Engineer: The target is the regulatory protein RecX from Hymenobacteraceae.

Target sequence: MFQPKKKKVYTKKEALPKIAAYCAYQERTQNEVRAKLLDYGLDLEEADELVILLTQEKLLDEERYAQSFVRGKYGLKRWGRRKIQMGLKAKGLSDYCIRKGLQEIDPDVYWENLLHLLEKKNKTEGERNPMARRQKIQYFLQSKGYELDLIQDAWRELGLG

Starting minibinder: MTFEEFKKRAIELAKAIDELIDYFKKKAKKKKGKEEAKEIIFKVGEAFFKIIISDLKKAKASE

The predicted pose of the binder on its target:
């Protein structure tokens, strides 16, 4: 039977500075931190104690996590709200934290992102049938997380029919 | 201090605690020596945690 090199097992006290640095390097969710502490060899009770401490010290803050995630996704990736919400929900964030994060979205920038993606996709879409073309473009924008009513408004804004 | 400086220092402290643990794991052969190493690592770890918290506050104040 193959026995790989033993994984390091840390006590709660040994884990504390390591997990603090883990949080300091970048925003983390509670689920990420808990998983890392379990990987260090802590049990669930010990991990939860450290999650509480890190939250009290503001090294771990899911509201701040959501805000940073939203800024990155809508600003850099031009994601729509639905895709952002799904991503945050998959990370285990509460509805409250997700709503606080979505408040970071500037509506004018969001609109311009949608228009930009629509214009770009319209230039590259090769479908010649007008109804099928519109459906393909709308599906693409929905896959980016944009609301159908806004996509329809953007379609009209650009004079595409 | 800048937020980038804060991140760098936090990473170096985490590396240092790992190196310390590895060092004592190789050197502490007896039960008594292992217990002394744990106490040293605990005290250093507490100091590093306090440094990280202090640095975080300084980085936020620079914003």
């Amino acid at each position: 039977m193959f026995q790989p090199k033993k994984k390091k097992v840390y006590t709660k006290k040994e884990a504390l500075p390591k997990i603090a640095a883990y949080c300091a390097y970048q925003e983390r969710t509670q689920n990420e931190v808990r998983a890392k502490l379990l990987d260090y060899g802590l049990d669930l009770e010990e991990a939860d104690e450290l999650v509480i401490l890190l939250t009290q010290e503001k090294l771990l803050d899911e509201e701040r996590y959501a805000q940073s995630f939203v800024r990155g996704k809508y600003g850099l990736k031009r994601w729509g709200r639905r895709k952002i919400q799904m991503g945050l929900k998959a990370k285990g964030l509460s509805d409250y934290c997700i709503r606080k994060g979505l408040q970071e979205i500037d509506p004018d920038v969001y609109w311009e992102n949608l228009l930009h993606l629509l214009e770009k996709k319209n230039k590259t879409e090769g479908e010649r049938n007008p109804m099928a073309r519109r459906q393909k473009i709308q599906y693409f924008l929905q896959s980016k997380g944009y609301e159908l009513d806004l996509i329809q408004d953007a379609w009209r804004e650009l004079g595409l029919g | 201090m800048t937020f980038e400086e804060f991140k760098k220092r936090a990473i170096e402290l985490a590396k240092a605690i790992d190196e310390l643990i590895d060092y004592f794991k190789k050197k502490a052969k007896k039960k008594k020596g292992k217990e002394e190493a744990k106490e040293i690592i605990f005290k250093v770890g507490e100091a590093f945690f306090k440094i990280i918290i202090s640095d975080l506050k300084k980085a936020k104040a620079s914003e």

Analyst: Every structure and binding effect discussed here is computed, not measured.

Engineer: What does the binder mutation A10W do?

Analyst: It lowers predicted affinity. A10, in the first helix, sits against the target's A21, and with tryptophan there is no reliable model of the complex. The spot probably lacks room for so large a ring.

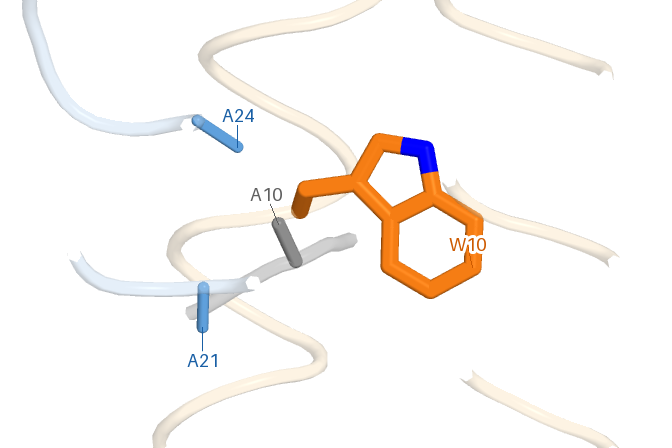
A10W beside target A21 and A24, with the old side chain gray, the new one orange and target residues blue. Each close-up shows one of several predicted models, with close polar atoms joined by dashes; the discussion ignores those that don't recur across predictions.

Engineer: Back on the starting design, how does F3V+F48V fare?

Analyst: It is a far better predicted binder and becomes the incumbent. Position 3 makes no lasting target contact either way. In the second helix, F48 only grazes the target's P17, whereas valine rests against it. That may help, but the two effects cannot be separated.

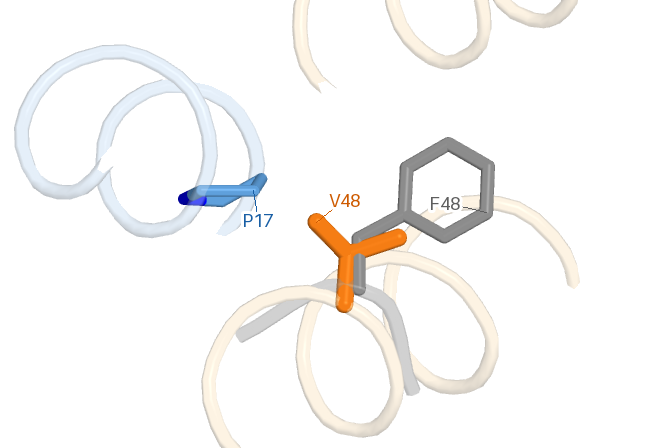
F48V with the target's P17.

Engineer: What about V48F+K60Y on that incumbent?

Analyst: Predicted binding is greatly reduced. The mutations replace the valine against the target's P17 and a lysine near its like-charged R64. This candidate has no dependable placement, so contacts cannot show which change is responsible.

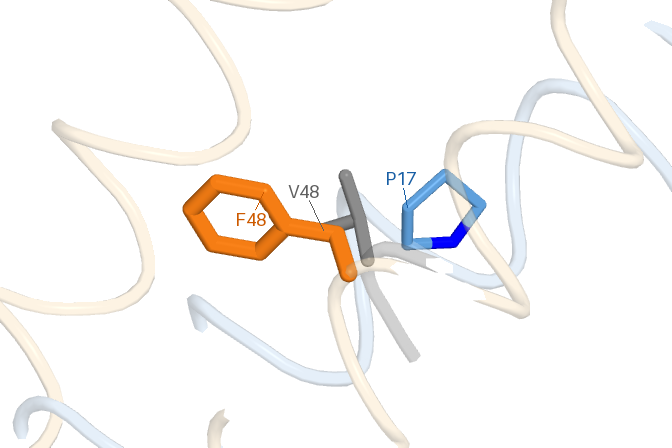
V48F laid onto the earlier pose, next to target P17.

Engineer: And F42E alone?

Analyst: The predicted effect is positive, and the mutation is kept. Both side chains lie against the target's K13. Glutamate plausibly suits that lysine better because it adds an opposite charge, although no salt bridge appears between them.

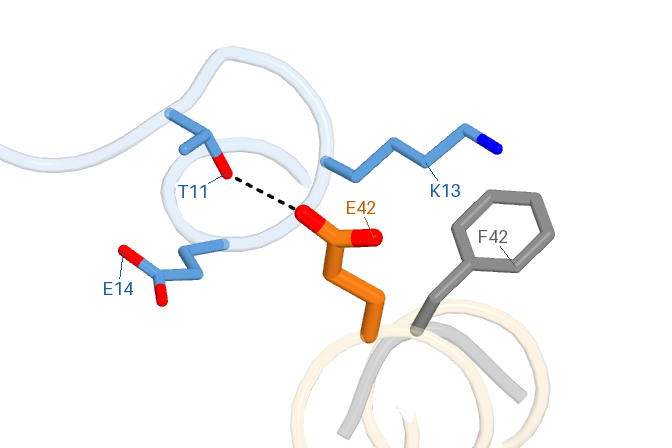
F42E among target residues T11, K13 and E14.

Engineer: What happens with I41S+V48F?

Analyst: Predicted affinity is higher, making this the incumbent. Serine keeps isoleucine's contact with the target's E14 and adds a hydrogen bond, while phenylalanine, like valine, meets its P17. Elsewhere, binder A14 and I17 gain contact with target K18, and binder D18 hydrogen-bonds to target Y10, though some contacts with target Y25, K58 and L59 go. Serine's hydroxyl is a plausible contributor, but its effect is not isolated.

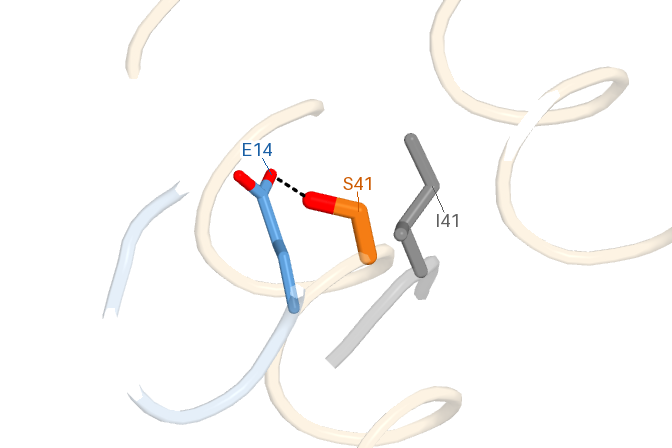
I41S with the target's E14.

Engineer: How does I52L compare with that design?

Analyst: It is a much poorer predicted binder. Isoleucine, in the second helix, touches both P17 and A20 of the target, while leucine keeps only A20. Binder A14 and D18 also lose packing against target K18 and Y10, respectively. Since the side chains are equal in size, the branching probably matters.

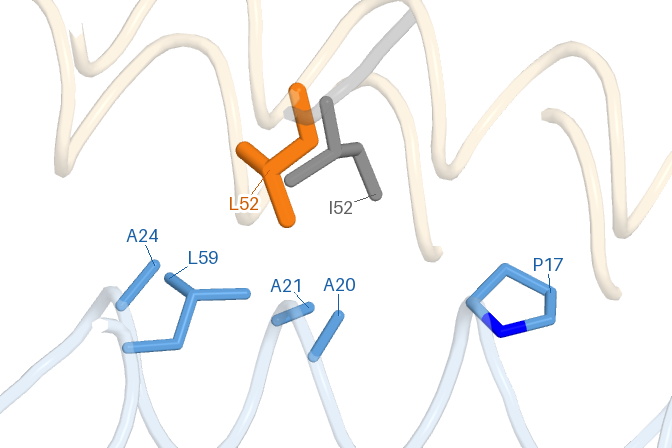
I52L with target P17, A20, A21, A24 and L59.

Engineer: What comes of S41T+E42K?

Analyst: The pair is predicted to be strongly deleterious, with no trustworthy bound arrangement. In the incumbent, S41 hydrogen-bonds to the target's E14, and E42 to its T11 while lying against its K13. A lysine facing K13 may be repelled, and threonine's extra methyl could also interfere.

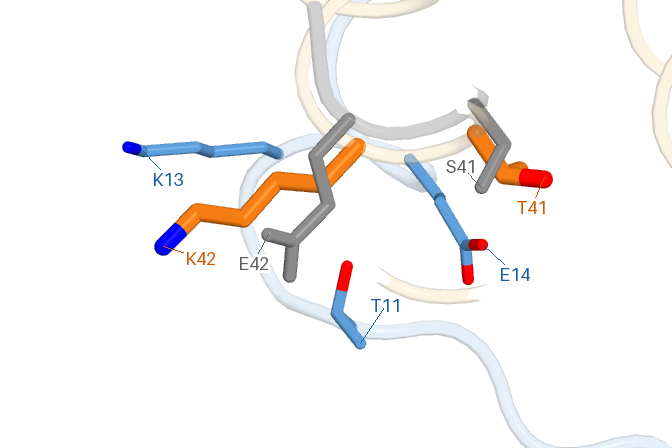
S41T+E42K laid onto the earlier pose, near target T11, K13 and E14.

Engineer: And K25Y, in the first helix?

Analyst: Predicted affinity is much lower. Lysine only brushes the target's K8, and tyrosine finds no consistent partner. Binder F49 gains target P17, but binder A14 loses target K18, and binder D18 and I21 lose packing with target Y10. The local contacts don't explain so large an effect, which may be indirect.

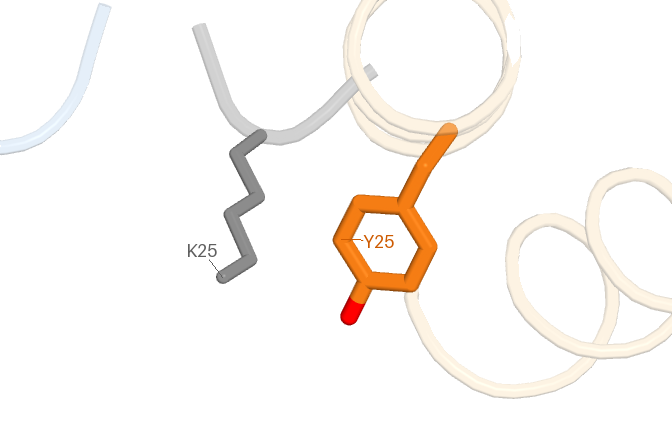
K25Y with the old binder laid onto the new pose and no target residue close enough to draw.

Engineer: What is the result for K38N+K60Y?

Analyst: The predicted effect is strongly negative. K38 rests on the target's T11, whereas the shorter asparagine merely skims T11 and E14. Tyrosine replaces the like-charge pairing at target R64 with packing, and binder K25 gains a salt bridge to target E14. However, the first helix loses packing at target K18 and Y10, which may outweigh those gains.

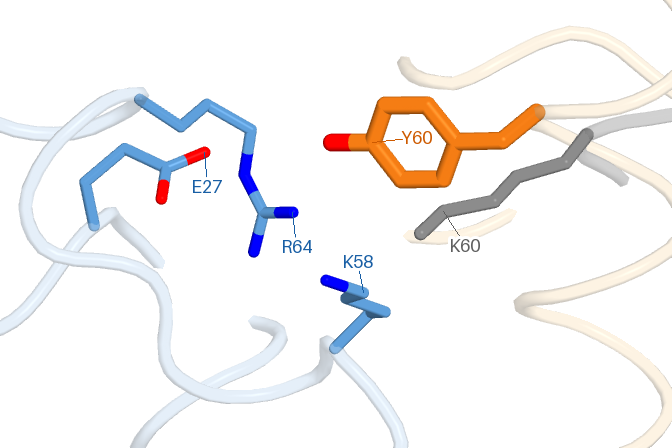
K60Y with target E27, K58 and R64.

Engineer: How does the candidate with A10V+I21E do?

Analyst: It is a far poorer predicted binder and cannot be placed reliably. Valine may crowd the target's A21, where alanine fits. Glutamate replaces an isoleucine lying against the target's Y10 and E14, potentially setting acid against acid. Either could account for the loss.

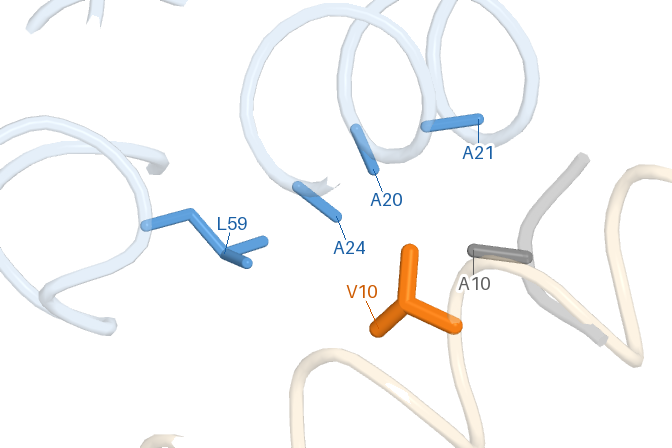
A10V with target A20, A21, A24 and L59.

Engineer: What about D18N+E46K?

Analyst: Predicted binding is sharply reduced, and no convincing complex emerges. D18 forms salt bridges with the target's K8 and K18 and hydrogen-bonds to its Y10, while E46 pairs with its K13. Neutralizing one acid and reversing the other probably spoils the match to this lysine-rich surface.

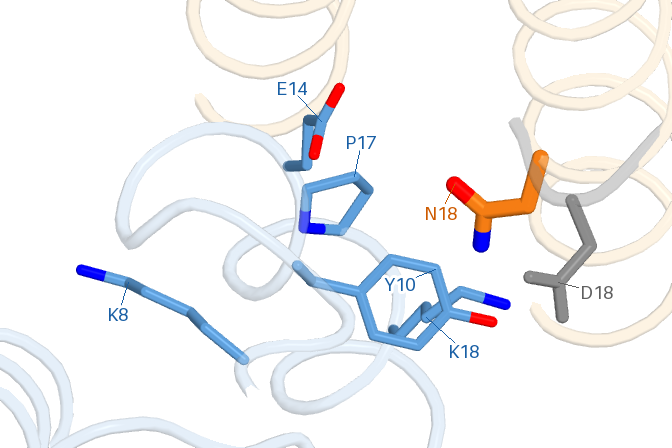
D18N with target K8, Y10, E14, P17 and K18.

Engineer: And I17L+I52L?

Analyst: Predicted affinity is lower. Position 17 shifts from the target's P17 and K18 to its E14 and P17. Position 52 keeps target P17 but loses A20, and binder I53 loses target L59. This agrees with the earlier hint that leucine fits position 52 less well, though the contacts don't explain the milder loss here.

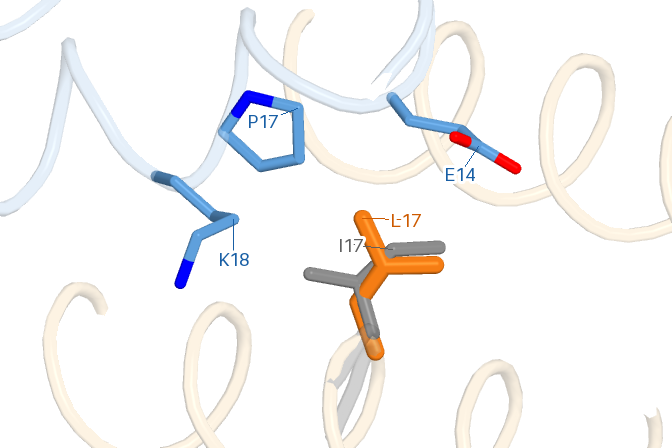
I17L beside target E14, P17 and K18.

Engineer: What does I17S+K31G do?

Analyst: It is predicted to be roughly neutral, so the incumbent stays. Serine retains the target's P17 but not K18, and position 31 has no regular target contact before or after. Other packing at target K18 and Y10 is lost, perhaps offset by binder A14 reaching target P17 and binder K25 forming a salt bridge with target E14.

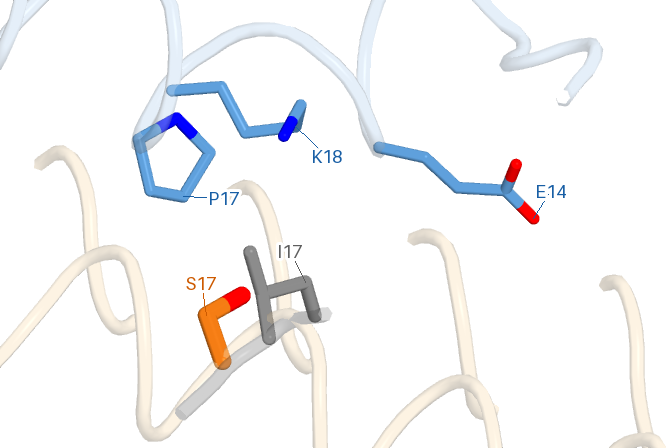
I17S beside target E14, P17 and K18.

Engineer: How about I17V+I52K?

Analyst: The predicted effect is large and negative, leaving the binding position uncertain. Lysine would bring a charge onto the nonpolar patch at the target's P17 and A20. That seems a likelier cause than trimming I17 against target P17 and K18, since the previous candidate tolerates serine there, but neither mutation is tested alone.

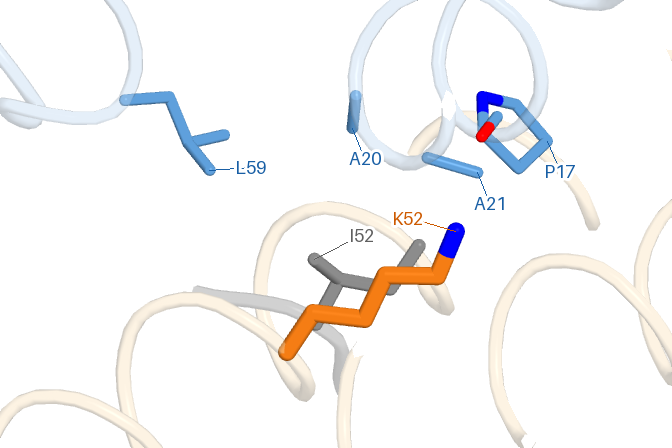
I52K laid onto the earlier pose, with target P17, A20, A21 and L59.

Engineer: What follows from D18R+K60D?

Analyst: Predicted affinity is far lower, and the binder sits differently. Position 18 leaves the target's K8, Y10 and K18. Arginine instead hydrogen-bonds to the backbone of target C23 and L59, touches A24 and approaches the like-charged R64. Position 60 moves from target R64 to a salt bridge with K13. These new bonds apparently fail to compensate for the original arrangement.

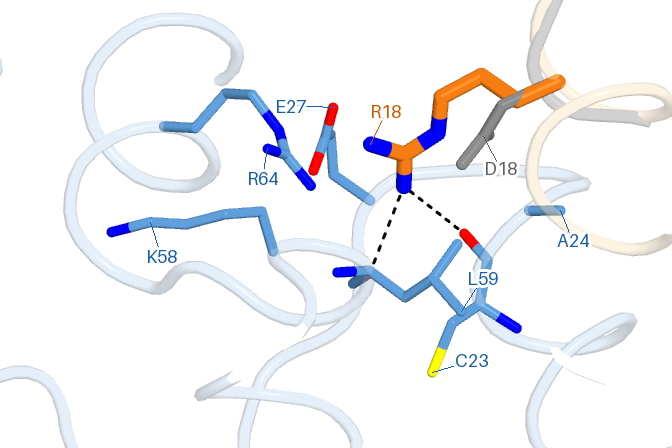
D18R with the old binder laid onto the new pose, showing target C23, A24, E27, K58, L59 and R64.

Engineer: And G45A, in the second helix?

Analyst: Predicted binding is essentially unchanged, and the mutation is not kept. Glycine hardly reaches the target's K13, L16 and P17, while alanine settles against its E14 and P17. There seems to be room for a methyl group, but little reward.

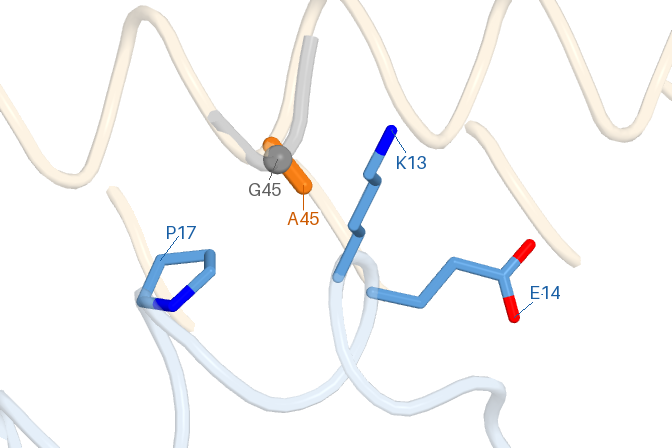
G45A with target K13, E14 and P17.

Engineer: How does I11V+F49L fare?

Analyst: It is predicted to be highly deleterious, with no well-defined complex. I11 lies against the target's Y25, and F49 spans its L16, A20, L53 and L54. Both replacements are smaller and may leave these hydrophobic contacts underfilled, though their shares are unknown.

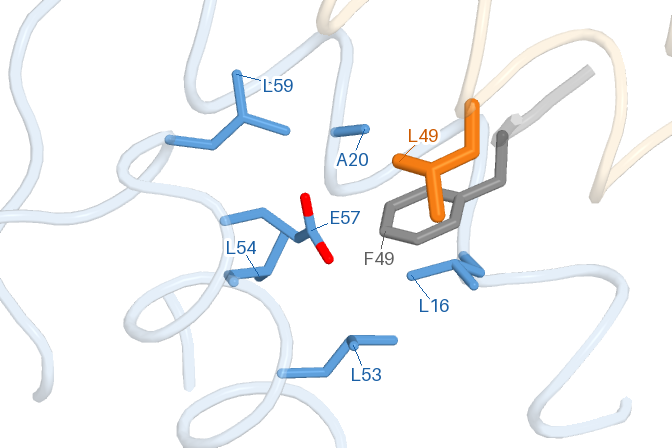
F49L with target L16, A20, L53, L54, E57 and L59.

Engineer: What about F48M+S54E?

Analyst: Predicted affinity is about the same, so the incumbent stands. Methionine covers the target's P17 as phenylalanine does, suggesting that a ring is not required. Position 54 has no persistent target contact with either side chain.

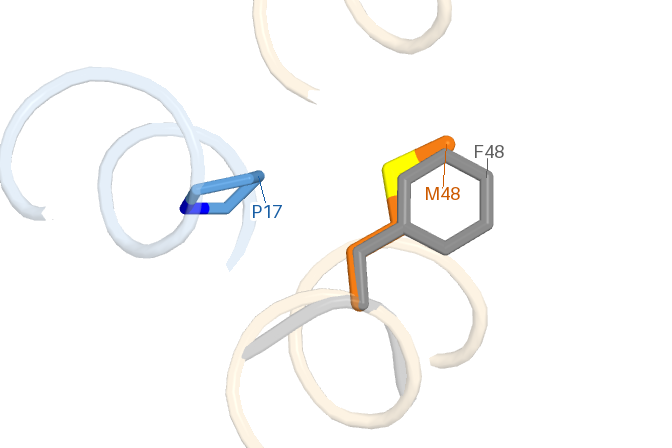
F48M with the target's P17.

Engineer: Which candidate ranks best overall?

Analyst: The one carrying F3V+I41S+F42E, with position 48 back at phenylalanine. It is a far better predicted binder than the start.

Its sequence: MTVEEFKKRAIELAKAIDELIDYFKKKAKKKKGKEEAKEISEKVGEAFFKIIISDLKKAKASE

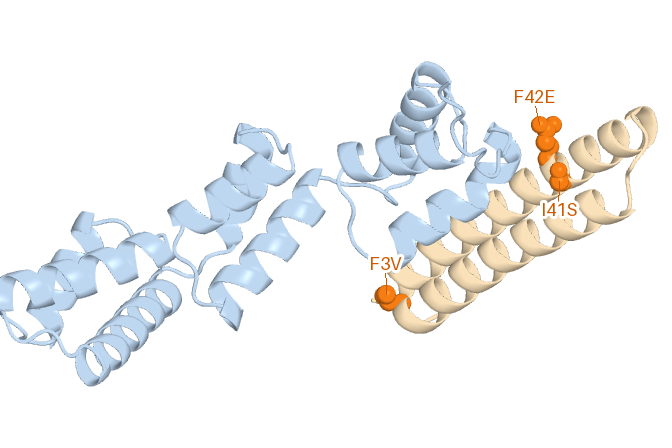
The whole final complex, with the target pale blue, the binder pale orange and side chains that differ from the start as orange spheres.

Engineer: So what does this target want from a binder?

Analyst: The predictions favor acids facing its lysines: binder D18 at target K8 and K18, D22 at K8, and E42 and E46 at K13. Of these, only E42 is supported by a single mutation. The favored design also has hydrogen bonds from binder D18, S41 and E42 to target Y10, E14 and T11, respectively.

Alongside these, they favor closely fitted nonpolar side chains: a small A10 against target A21, I11 against target Y25, I21 against target Y10, F49 across the target's leucine patch, and isoleucine rather than leucine at 52, over target P17 and A20. Binder positions 17, 45 and 48 appear more permissive.

They argue against bulk at binder position 10 and tyrosine at 25. Paired mutations also suggest avoiding positive charge at 18, 42, 46 or 52. An added contact does not guarantee higher predicted affinity, especially when packing elsewhere is lost.